The site on this bacterial putative pterin-4-alpha-carbinolamine dehydratase posed a problem of mixed chemistry. Its largely helical surface set aromatic and aliphatic side chains beside charged ones, and a binder had to cover the first kind without stranding the second away from water or a partner.

Target sequence: MHTPPSHPTPLLQQRCSHQTGPALDDSQAASLLTQLTAWDIQRAAQGDSAAVVLTRTFTFSDFHRTMAFVNAVAWIVHEQDHHPDLTVGYSRCTVNWSTHSVGGLSVNDFICAARIDALVA

Starting nanobody (VHH): QLQLVESGGGLVQPGGSLRLSCEASGFTLSLLVIFWYRQAPGKQRELVAFILSVGNGYYADSVKGRFTISRDNAKNTVYLQMNSLRPEDTAIYYCAKFNFLTPDDADYWGKGTPVTVSS

Backbone model:
């Protein structure tokens, strides 16, 4: 029996899973980005190539708040078994998502970014 | 304006169960991320679990499989179901809401509900 598709499943109702196959194309990624807040898709140079990352920088009033955020994120990504690159400063944290198994972005990156949006909402 | 009130603590034997409640007033809980912390005597306050507004729950390793966090938006309440309790779970339990992204440091904490696990 086929469940008819009618509406996109909200990212927060989805769970990360092992990703095989090609990275999301630009149209697919743009569609998923509409479900997020203040995230951006950037092509970042890594040596002589470009990597595609889903990124957001969060700012905080002090280091205690920064680390409370980082620790909560750690629990979310551990539960989803999909991990970002984090750059943590005194009052900021940049969260970078990518999926190595597909060489770009996958739905997992967006699923996890949505959970971080809900954490800070 | 937000007030959080914990209840449901008490004395229980090892292996027993308790359900803690965190009831909100002055705001709609369905829009909030709620954290449960605990503080044992002489120890620092530690994060136990938190729940996103859409119901996803996250747990400390020490309580996974034993504790379940949930929300009942109709009652404006978040629950912490604590099963298979151990003496090490003895603490005052607090629910909390943090404002991560605002310049004000105002957090909302409940007054706490004590839990004692002993024979």
């Amino acid at each position: 029996m086929h469940t008819p598709p009618s509406h996109p499943t909200p990212l927060l109702q989805q769970r990360c899973s092992h990703q095989t196959g090609p990275a999301l194309d630009d149209s697919q990624a743009a569609s998923l980005l509409t479900q997020l807040t203040a995230w951006d898709i950037q092509r970042a140079a890594q040596g002589d190539s470009a990597a595609v990352v889903l990124t957001r920088t969060f700012t905080f009033s002090d280091f205690h708040r920064t680390m409370a955020f980082v620790n909560a994120v750690a629990w979310i990504v551990h539960e989803q078994d999909h991990h970002p690159d984090l750059t943590v400063g005194y009052s900021r944290c940049t969260v970078n998502w990518s999926t190595h198994s597909v060489g770009g972005l996958s739905v997992n990156d967006f699923i996890c970014a949505a959970r971080i949006d809900a954490l800070v909402a | 304006q937000l007030q959080l009130v914990e209840s449901g603590g008490g004395l229980v034997q090892p292996g027993g169960s308790l359900r803690l409640s965190c009831e909100a007033s002055g705001f709609t809980l369905s829009l909030l991320v709620i954290f449960w912390y605990r503080q044992a005597p002489g120890k620092q306050r530690e994060l136990v679990a938190f729940i996103l507004s859409v119901g996803n729950g996250y747990y400390a390793d020490s309580v996974k499989g034993r504790f379940t966090i949930s929300r009942d938006n109709a009652k404006n309440t978040v629950y912490l179901q604590m099963n298979s309790l151990r003496p090490e779970d003895t603490a005052i339990y607090y629910c909390a809401k943090f404002n991560f992204l605002t310049p004000d440091d105002a957090d909302y904490w409940g007054k706490g509900t004590p839990v004692t696990v002993s024979s």

Nothing was measured at the bench: all structures were predicted, and each effect was judged from the computed interface. Numbering ran sequentially along each chain, not by an antibody scheme. Each variant was built on the incumbent, the best design up to that point.

## Variant 1: V33W and Y58N

The V33W, Y58N variant was predicted to bind far worse than the starting design. In CDR1, Val33 had rested on target Leu119. In CDR2, Tyr58 had lain against target Trp75, Ile76 and Glu79 and hydrogen-bonded to Arg115. The variant could not be placed reliably, so crowding by tryptophan and loss of the tyrosine ring both remained possible causes. Neither swap was kept.

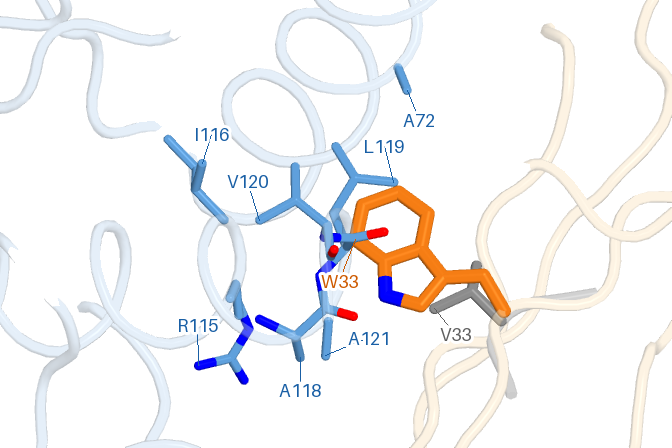
V33W laid onto the incumbent's pose, with the old side chain gray, the new one orange and target residues, including Ala118 and Leu119, blue. Dashes in these pictures mark polar contacts in a single prediction; the text goes by what most predictions agree on, which may be fewer bonds.

## Variant 2: N99D

With N99D installed, the nanobody was expected to be an equivalent binder. Asn99 in CDR3 had only grazed target Arg65, whereas aspartate made a backbone hydrogen bond to it. The added negative charge formed no salt bridge in the model, and the incumbent stayed.

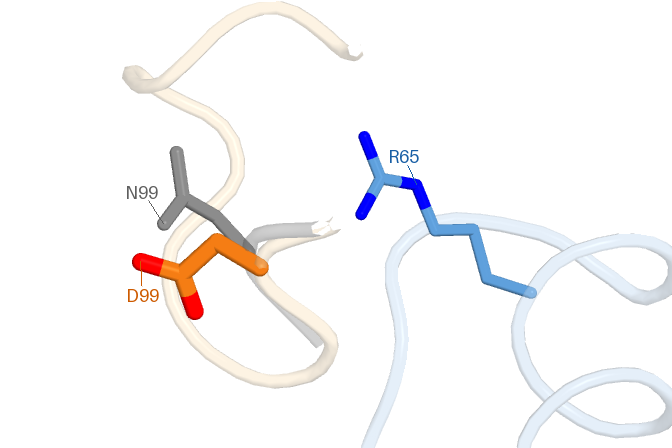
N99D beside target Arg65.

## Variant 3: Y58A

The Y58A mutant looked like a large step backward in the prediction and was dropped. Alanine removed both the ring that had covered target Trp75 and Ile76 and the hydroxyl within reach of Arg115. No dependable complex emerged, suggesting that the interface leaned heavily on this side chain.

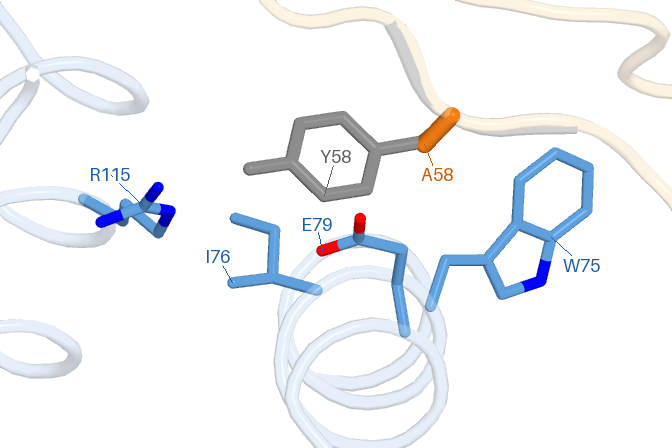
Y58A laid onto the incumbent's pose, with target Trp75, Ile76, Glu79 and Arg115.

## Variant 4: Y58H

Predicted binding after Y58H was far weaker, and the pose was uncertain. Histidine is aromatic and can form hydrogen bonds, but it is shorter and more polar than tyrosine. It probably could not both cover target Trp75 and Ile76 and reach Arg115. Tyr58 stayed.

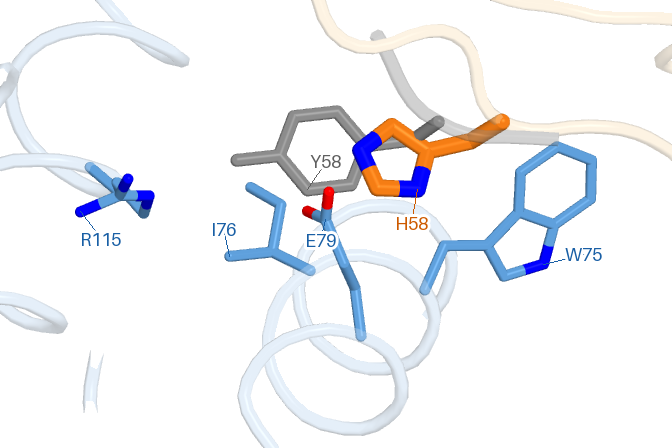
Y58H among target Trp75, Ile76, Glu79 and Arg115.

## Variant 5: D107R

Modelled with the target, the D107R variant seemed a weaker binder and was set aside. Asp107 in CDR3 had formed a salt bridge with target Arg65. Reversing the charge presumably turned attraction into repulsion, though the new geometry was too uncertain to show it.

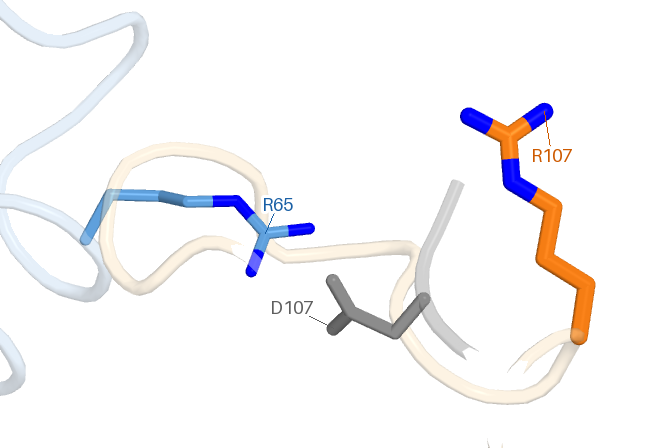
D107R laid onto the incumbent's pose near target Arg65.

## Variant 6: Y58L and L101I

Y58L and L101I on the binder brought predicted binding down against the incumbent, which stood. Leucine lacked the flat ring and hydroxyl that Tyr58 had offered target Trp75 and Arg115. Isoleucine moved the branch point of CDR3's Leu101, which had touched target Val120. The variant had no trustworthy pose, and the two effects could not be separated.

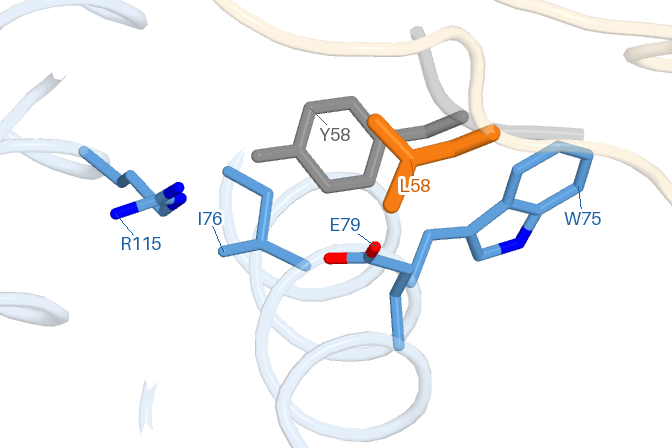
Y58L with target Trp75, Ile76, Glu79 and Arg115.

## Variant 7: V33L and Y58N

The verdict on V33L with Y58N was much poorer predicted binding, and both were discarded. Leucine added bulk where Val33 had met target Leu119, while asparagine put a small amide where Tyr58 had covered target Trp75 and Ile76. No pose was convincing. The earlier single swaps made loss of tyrosine a plausible cause, without clearing V33L.

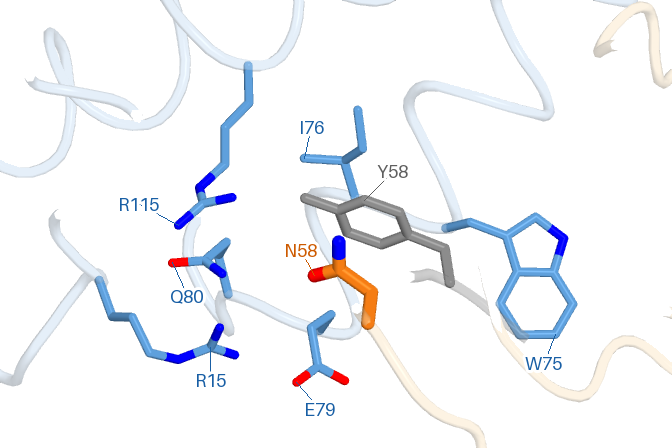
Y58N with nearby target residues, including Trp75, Ile76, Glu79 and Arg115.

## Variant 8: F100R

With F100R installed, the nanobody was predicted to be a far inferior binder. Phe100 in CDR3 had nestled among target Ala68, Phe69, Leu119 and Val120. Arginine's placement was unresolved, but burying a positive charge in that nonpolar patch, close to target Arg65, would likely be costly. Phenylalanine was retained.

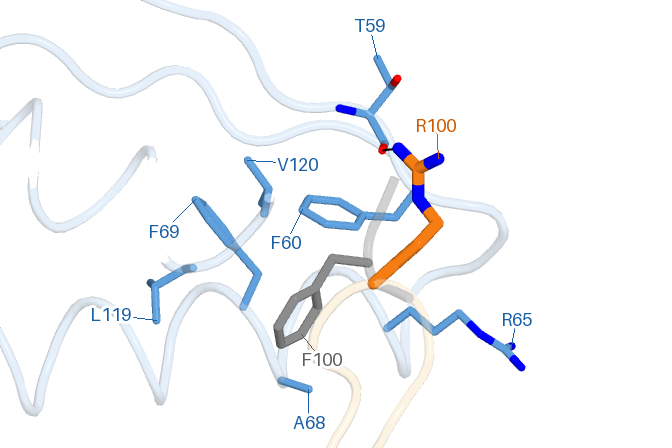
F100R amid target residues including Arg65, Ala68, Phe69, Leu119 and Val120.

## Variant 9: F50L and L101D

The F50L, L101D mutant looked like a step backward in the model and was not kept. Phe50 in CDR2 had spanned target Ala72, Trp75, Ile76 and Leu119, and Leu101 had leaned on target Val120. One swap shrank a hydrophobic side chain, and the other replaced one with a charge. Either could have hurt, and the complex was too poorly defined to say which.

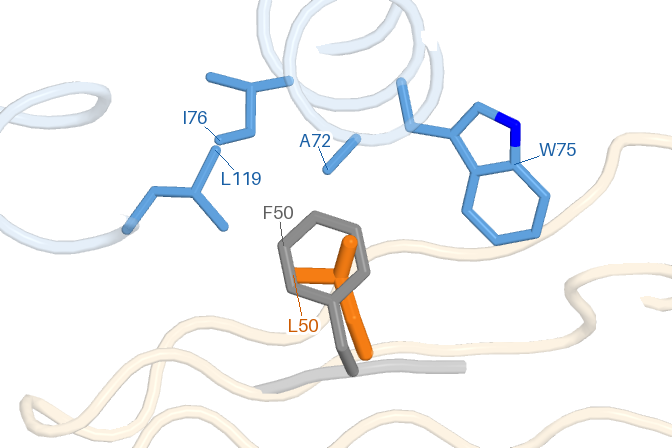
F50L facing target Ala72, Trp75, Ile76 and Leu119.

## Variant 10: Y58F

Computed binding after Y58F was weaker, with no secure pose, so the incumbent held. Only the hydroxyl had been removed, which pointed to a role for the hydrogen bond to target Arg115. The loss was milder than with alanine or histidine, perhaps because a large nonpolar ring still suited target Trp75 and Ile76.

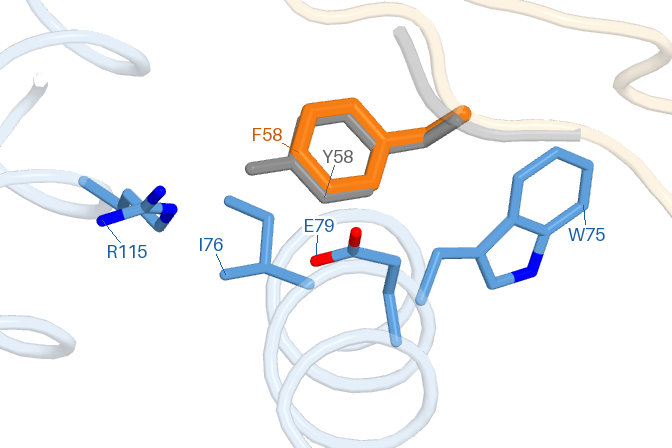
Y58F beside target Trp75, Ile76, Glu79 and Arg115.

## Variant 11: N56L

The N56L variant, modelled in complex, appeared to be a stronger binder. Asn56 in CDR2 had hardly reached target Leu12 and Arg115, whereas leucine settled against Arg115. Arginine carries its charge at the end of a hydrocarbon stalk, so a nonpolar neighbour could plausibly gain useful packing there. This variant became the incumbent.

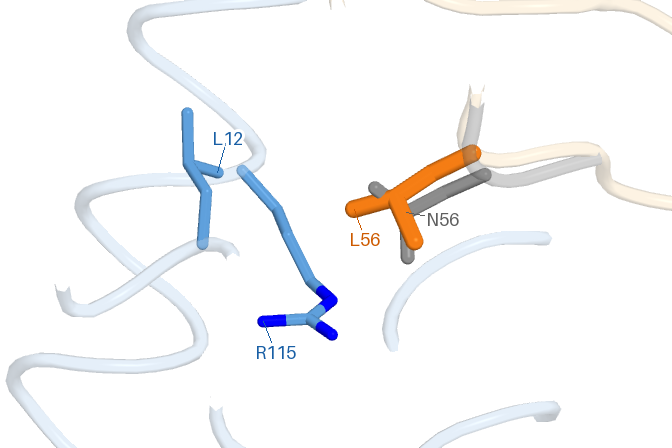
N56L near target Leu12 and Arg115.

## Variant 12: N99S

N99S on the binder left predicted binding about level with the new incumbent and was not adopted. Like aspartate earlier, serine turned a glancing contact with target Arg65 into a backbone hydrogen bond. The position seemed indifferent among these small polar side chains.

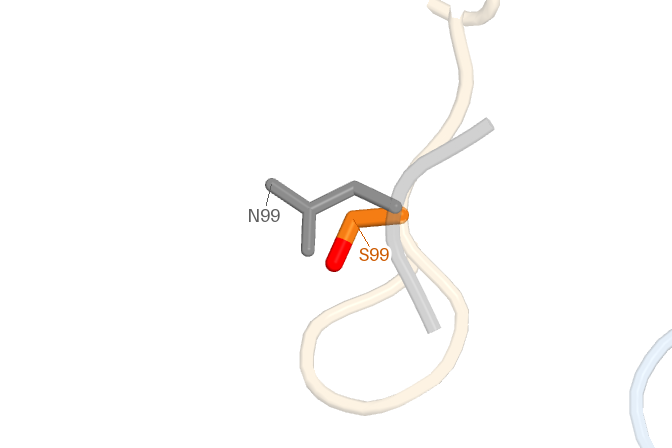
N99S, with no target residue close enough to be drawn.

## Variant 13: Y58I

The Y58I variant was predicted to bind the target less well and was dropped. Isoleucine still touched target Trp75 and Ile76, but gave up tyrosine's contact with Glu79 and its hydrogen bond to Arg115. Hydrophobic bulk apparently did only part of the job.

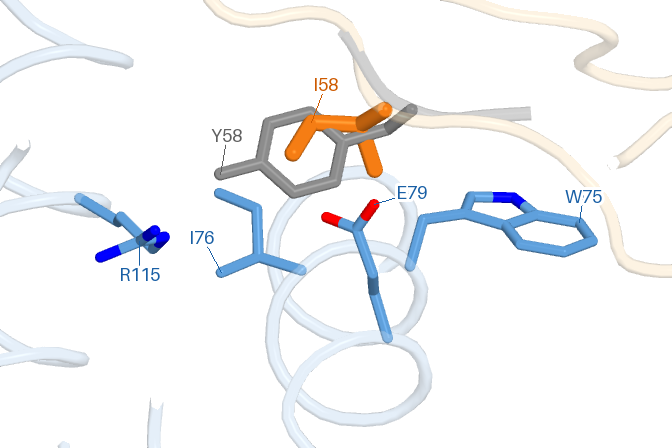
Y58I with target Trp75, Ile76, Glu79 and Arg115.

## Variant 14: Y58R and A106V

With Y58R and A106V installed, the nanobody was expected to be a much poorer binder. A flexible, charged chain replaced the ring over target Trp75 and Ile76, near the like charge of Arg115. Ala106 in CDR3 had made no lasting target contact. That made Y58R the likelier cause, but neither swap was tested alone and the pose was unreliable. Both were left behind.

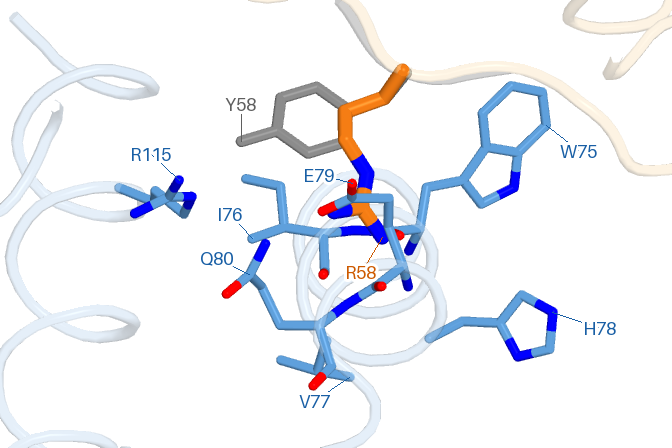
Y58R laid onto the incumbent's pose, with target residues including Trp75, Ile76, Glu79 and Arg115.

## Variant 15: F50Y

The F50Y mutant looked like a major setback in the prediction, and no clear binding mode remained. Phe50 had faced the nonpolar side chains of target Ala72, Trp75, Ile76 and Leu119. An added hydroxyl probably found neither room nor a hydrogen-bond partner there. Phe50 stayed.

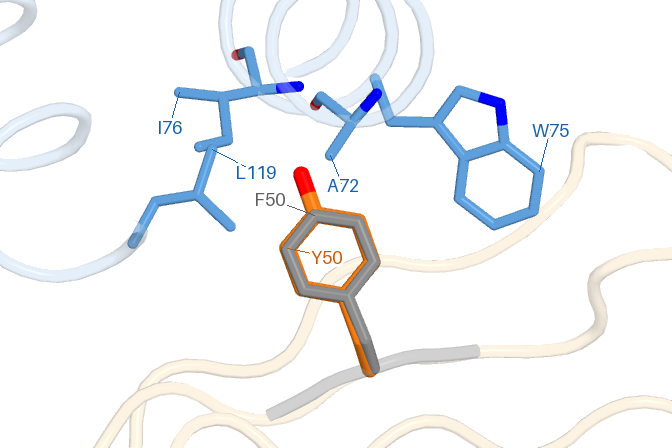
F50Y laid onto the incumbent's pose against target Ala72, Trp75, Ile76 and Leu119.

## Variant 16: F100Y

Modelled binding after F100Y was weaker, and the swap was rejected. Tyrosine kept the contacts with target Ala68, Phe69 and Leu119, but lost Val120 and picked up Phe60. The ring may have shifted to accommodate its hydroxyl in these nonpolar surroundings.

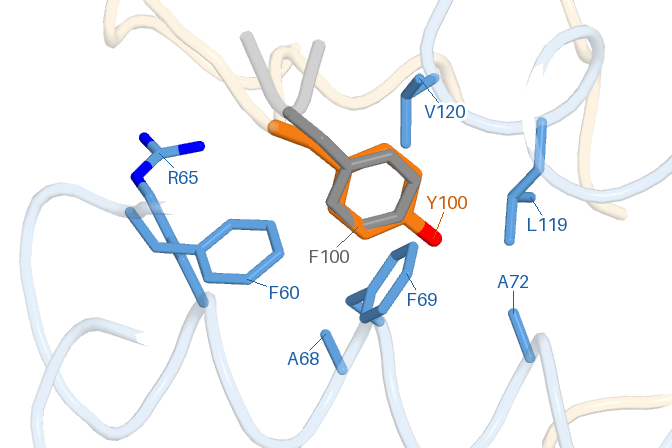
F100Y among target residues including Phe60, Ala68, Phe69, Leu119 and Val120.

## Variant 17: L32G and D105A

Modelled with the target, the L32G, D105A variant seemed a far stronger binder. Position 32 in CDR1 had no persistent target contact before or after, and position 105 in CDR3 kept its backbone hydrogen bond to target Arg65, so the swapped residues' own contacts did not explain the gain.

Elsewhere, binder Phe35 now met target Ala72, and binder Thr102 gained a backbone hydrogen bond to target Arg65. The loops may have seated better with smaller side chains, though neither swap could be credited alone. Both were carried forward.

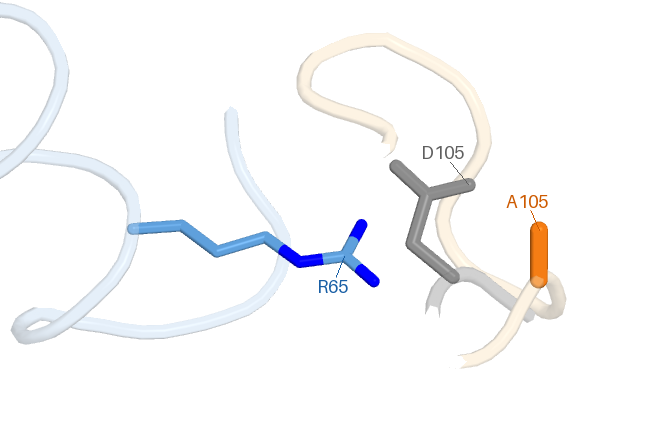
D105A beside target Arg65.

## Variant 18: L52I

L52I on the binder lowered predicted binding relative to the incumbent. Either side chain at this CDR2 position touched target Ala118 and Leu119, but binder Phe100 lost a contact it had by then acquired with target Phe60. Branching nearer the backbone may have nudged the binder's seating. Leucine was kept.

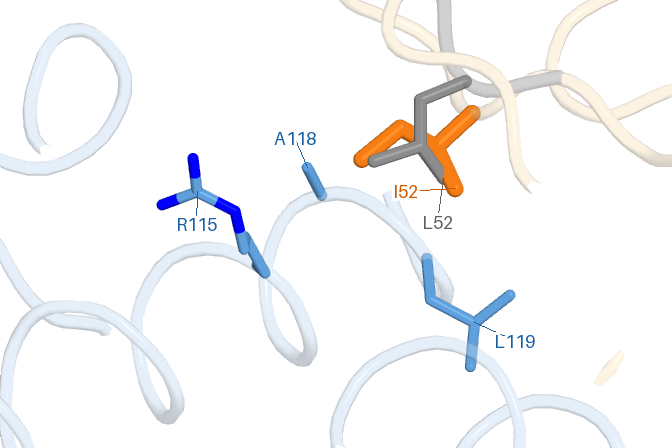
L52I with target Arg115, Ala118 and Leu119.

## Variant 19: V33T

The V33T variant was predicted to bind the target better and was adopted. Threonine, close to valine in shape, preserved the packing against target Leu119 and added hydrogen bonds to the backbone of Ala118 and Leu119. Carbonyls near a helix end often lack partners, which probably made a hydroxyl useful here.

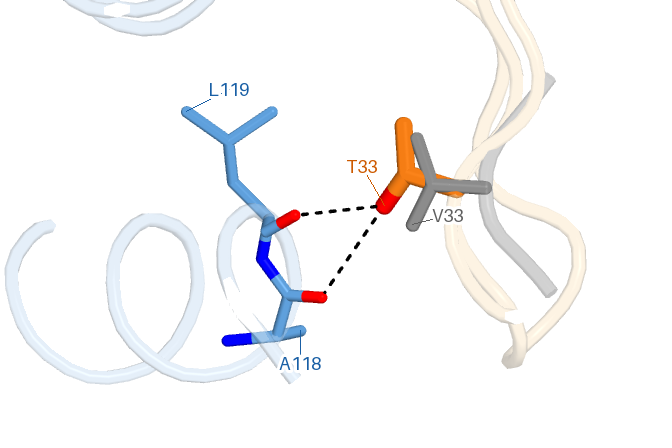
V33T next to target Ala118 and Leu119.

## The final design and the target's preferences

The best design overall carried L32G, V33T, N56L and D105A. It was predicted to bind far better than the start, with a confidently modelled interface.

Final sequence: QLQLVESGGGLVQPGGSLRLSCEASGFTLSLGTIFWYRQAPGKQRELVAFILSVGLGYYADSVKGRFTISRDNAKNTVYLQMNSLRPEDTAIYYCAKFNFLTPDAADYWGKGTPVTVSS

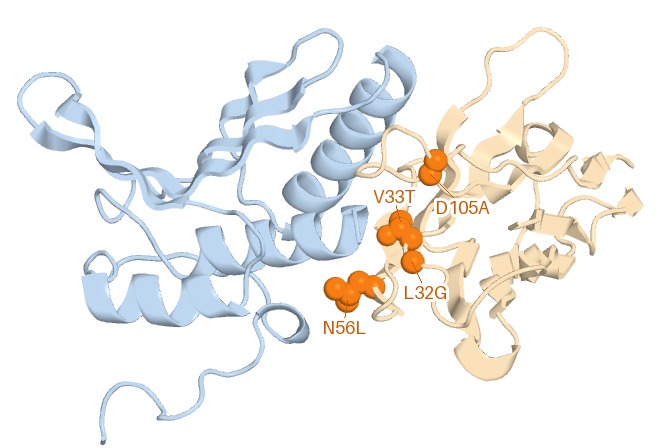
The whole final complex, with the target pale blue, the binder pale orange and side chains that differ from the start as orange spheres.

The predictions favored an aromatic core on the binder: Phe50 over target Ala72, Trp75, Ile76 and Leu119, Phe100 in the patch around target Phe69 and Val120, and Tyr58 across target Trp75, Ile76 and Glu79. Positions 50 and 100 preferred a ring without a hydroxyl. At 58, tyrosine outranked every replacement, although its hydrogen bond to target Arg115 was absent from the final model and may not be the whole reason.

Around that core, the models favored leucine at 52 against target Ala118 and Leu119, leucine at 56 against target Arg115, and threonine at 33 to meet the target backbone. Target Arg65 was best served by an acid at binder position 107 and by backbone hydrogen bonds with CDR3, where position 99 accepted several small polar residues. Gly32 and Ala105 were favored as a pair.

The predictions argued against shrinking the core aromatics, branching position 52 closer to the backbone, and placing arginine near the target's own arginines. Polar groups fared best where the target offered them a partner.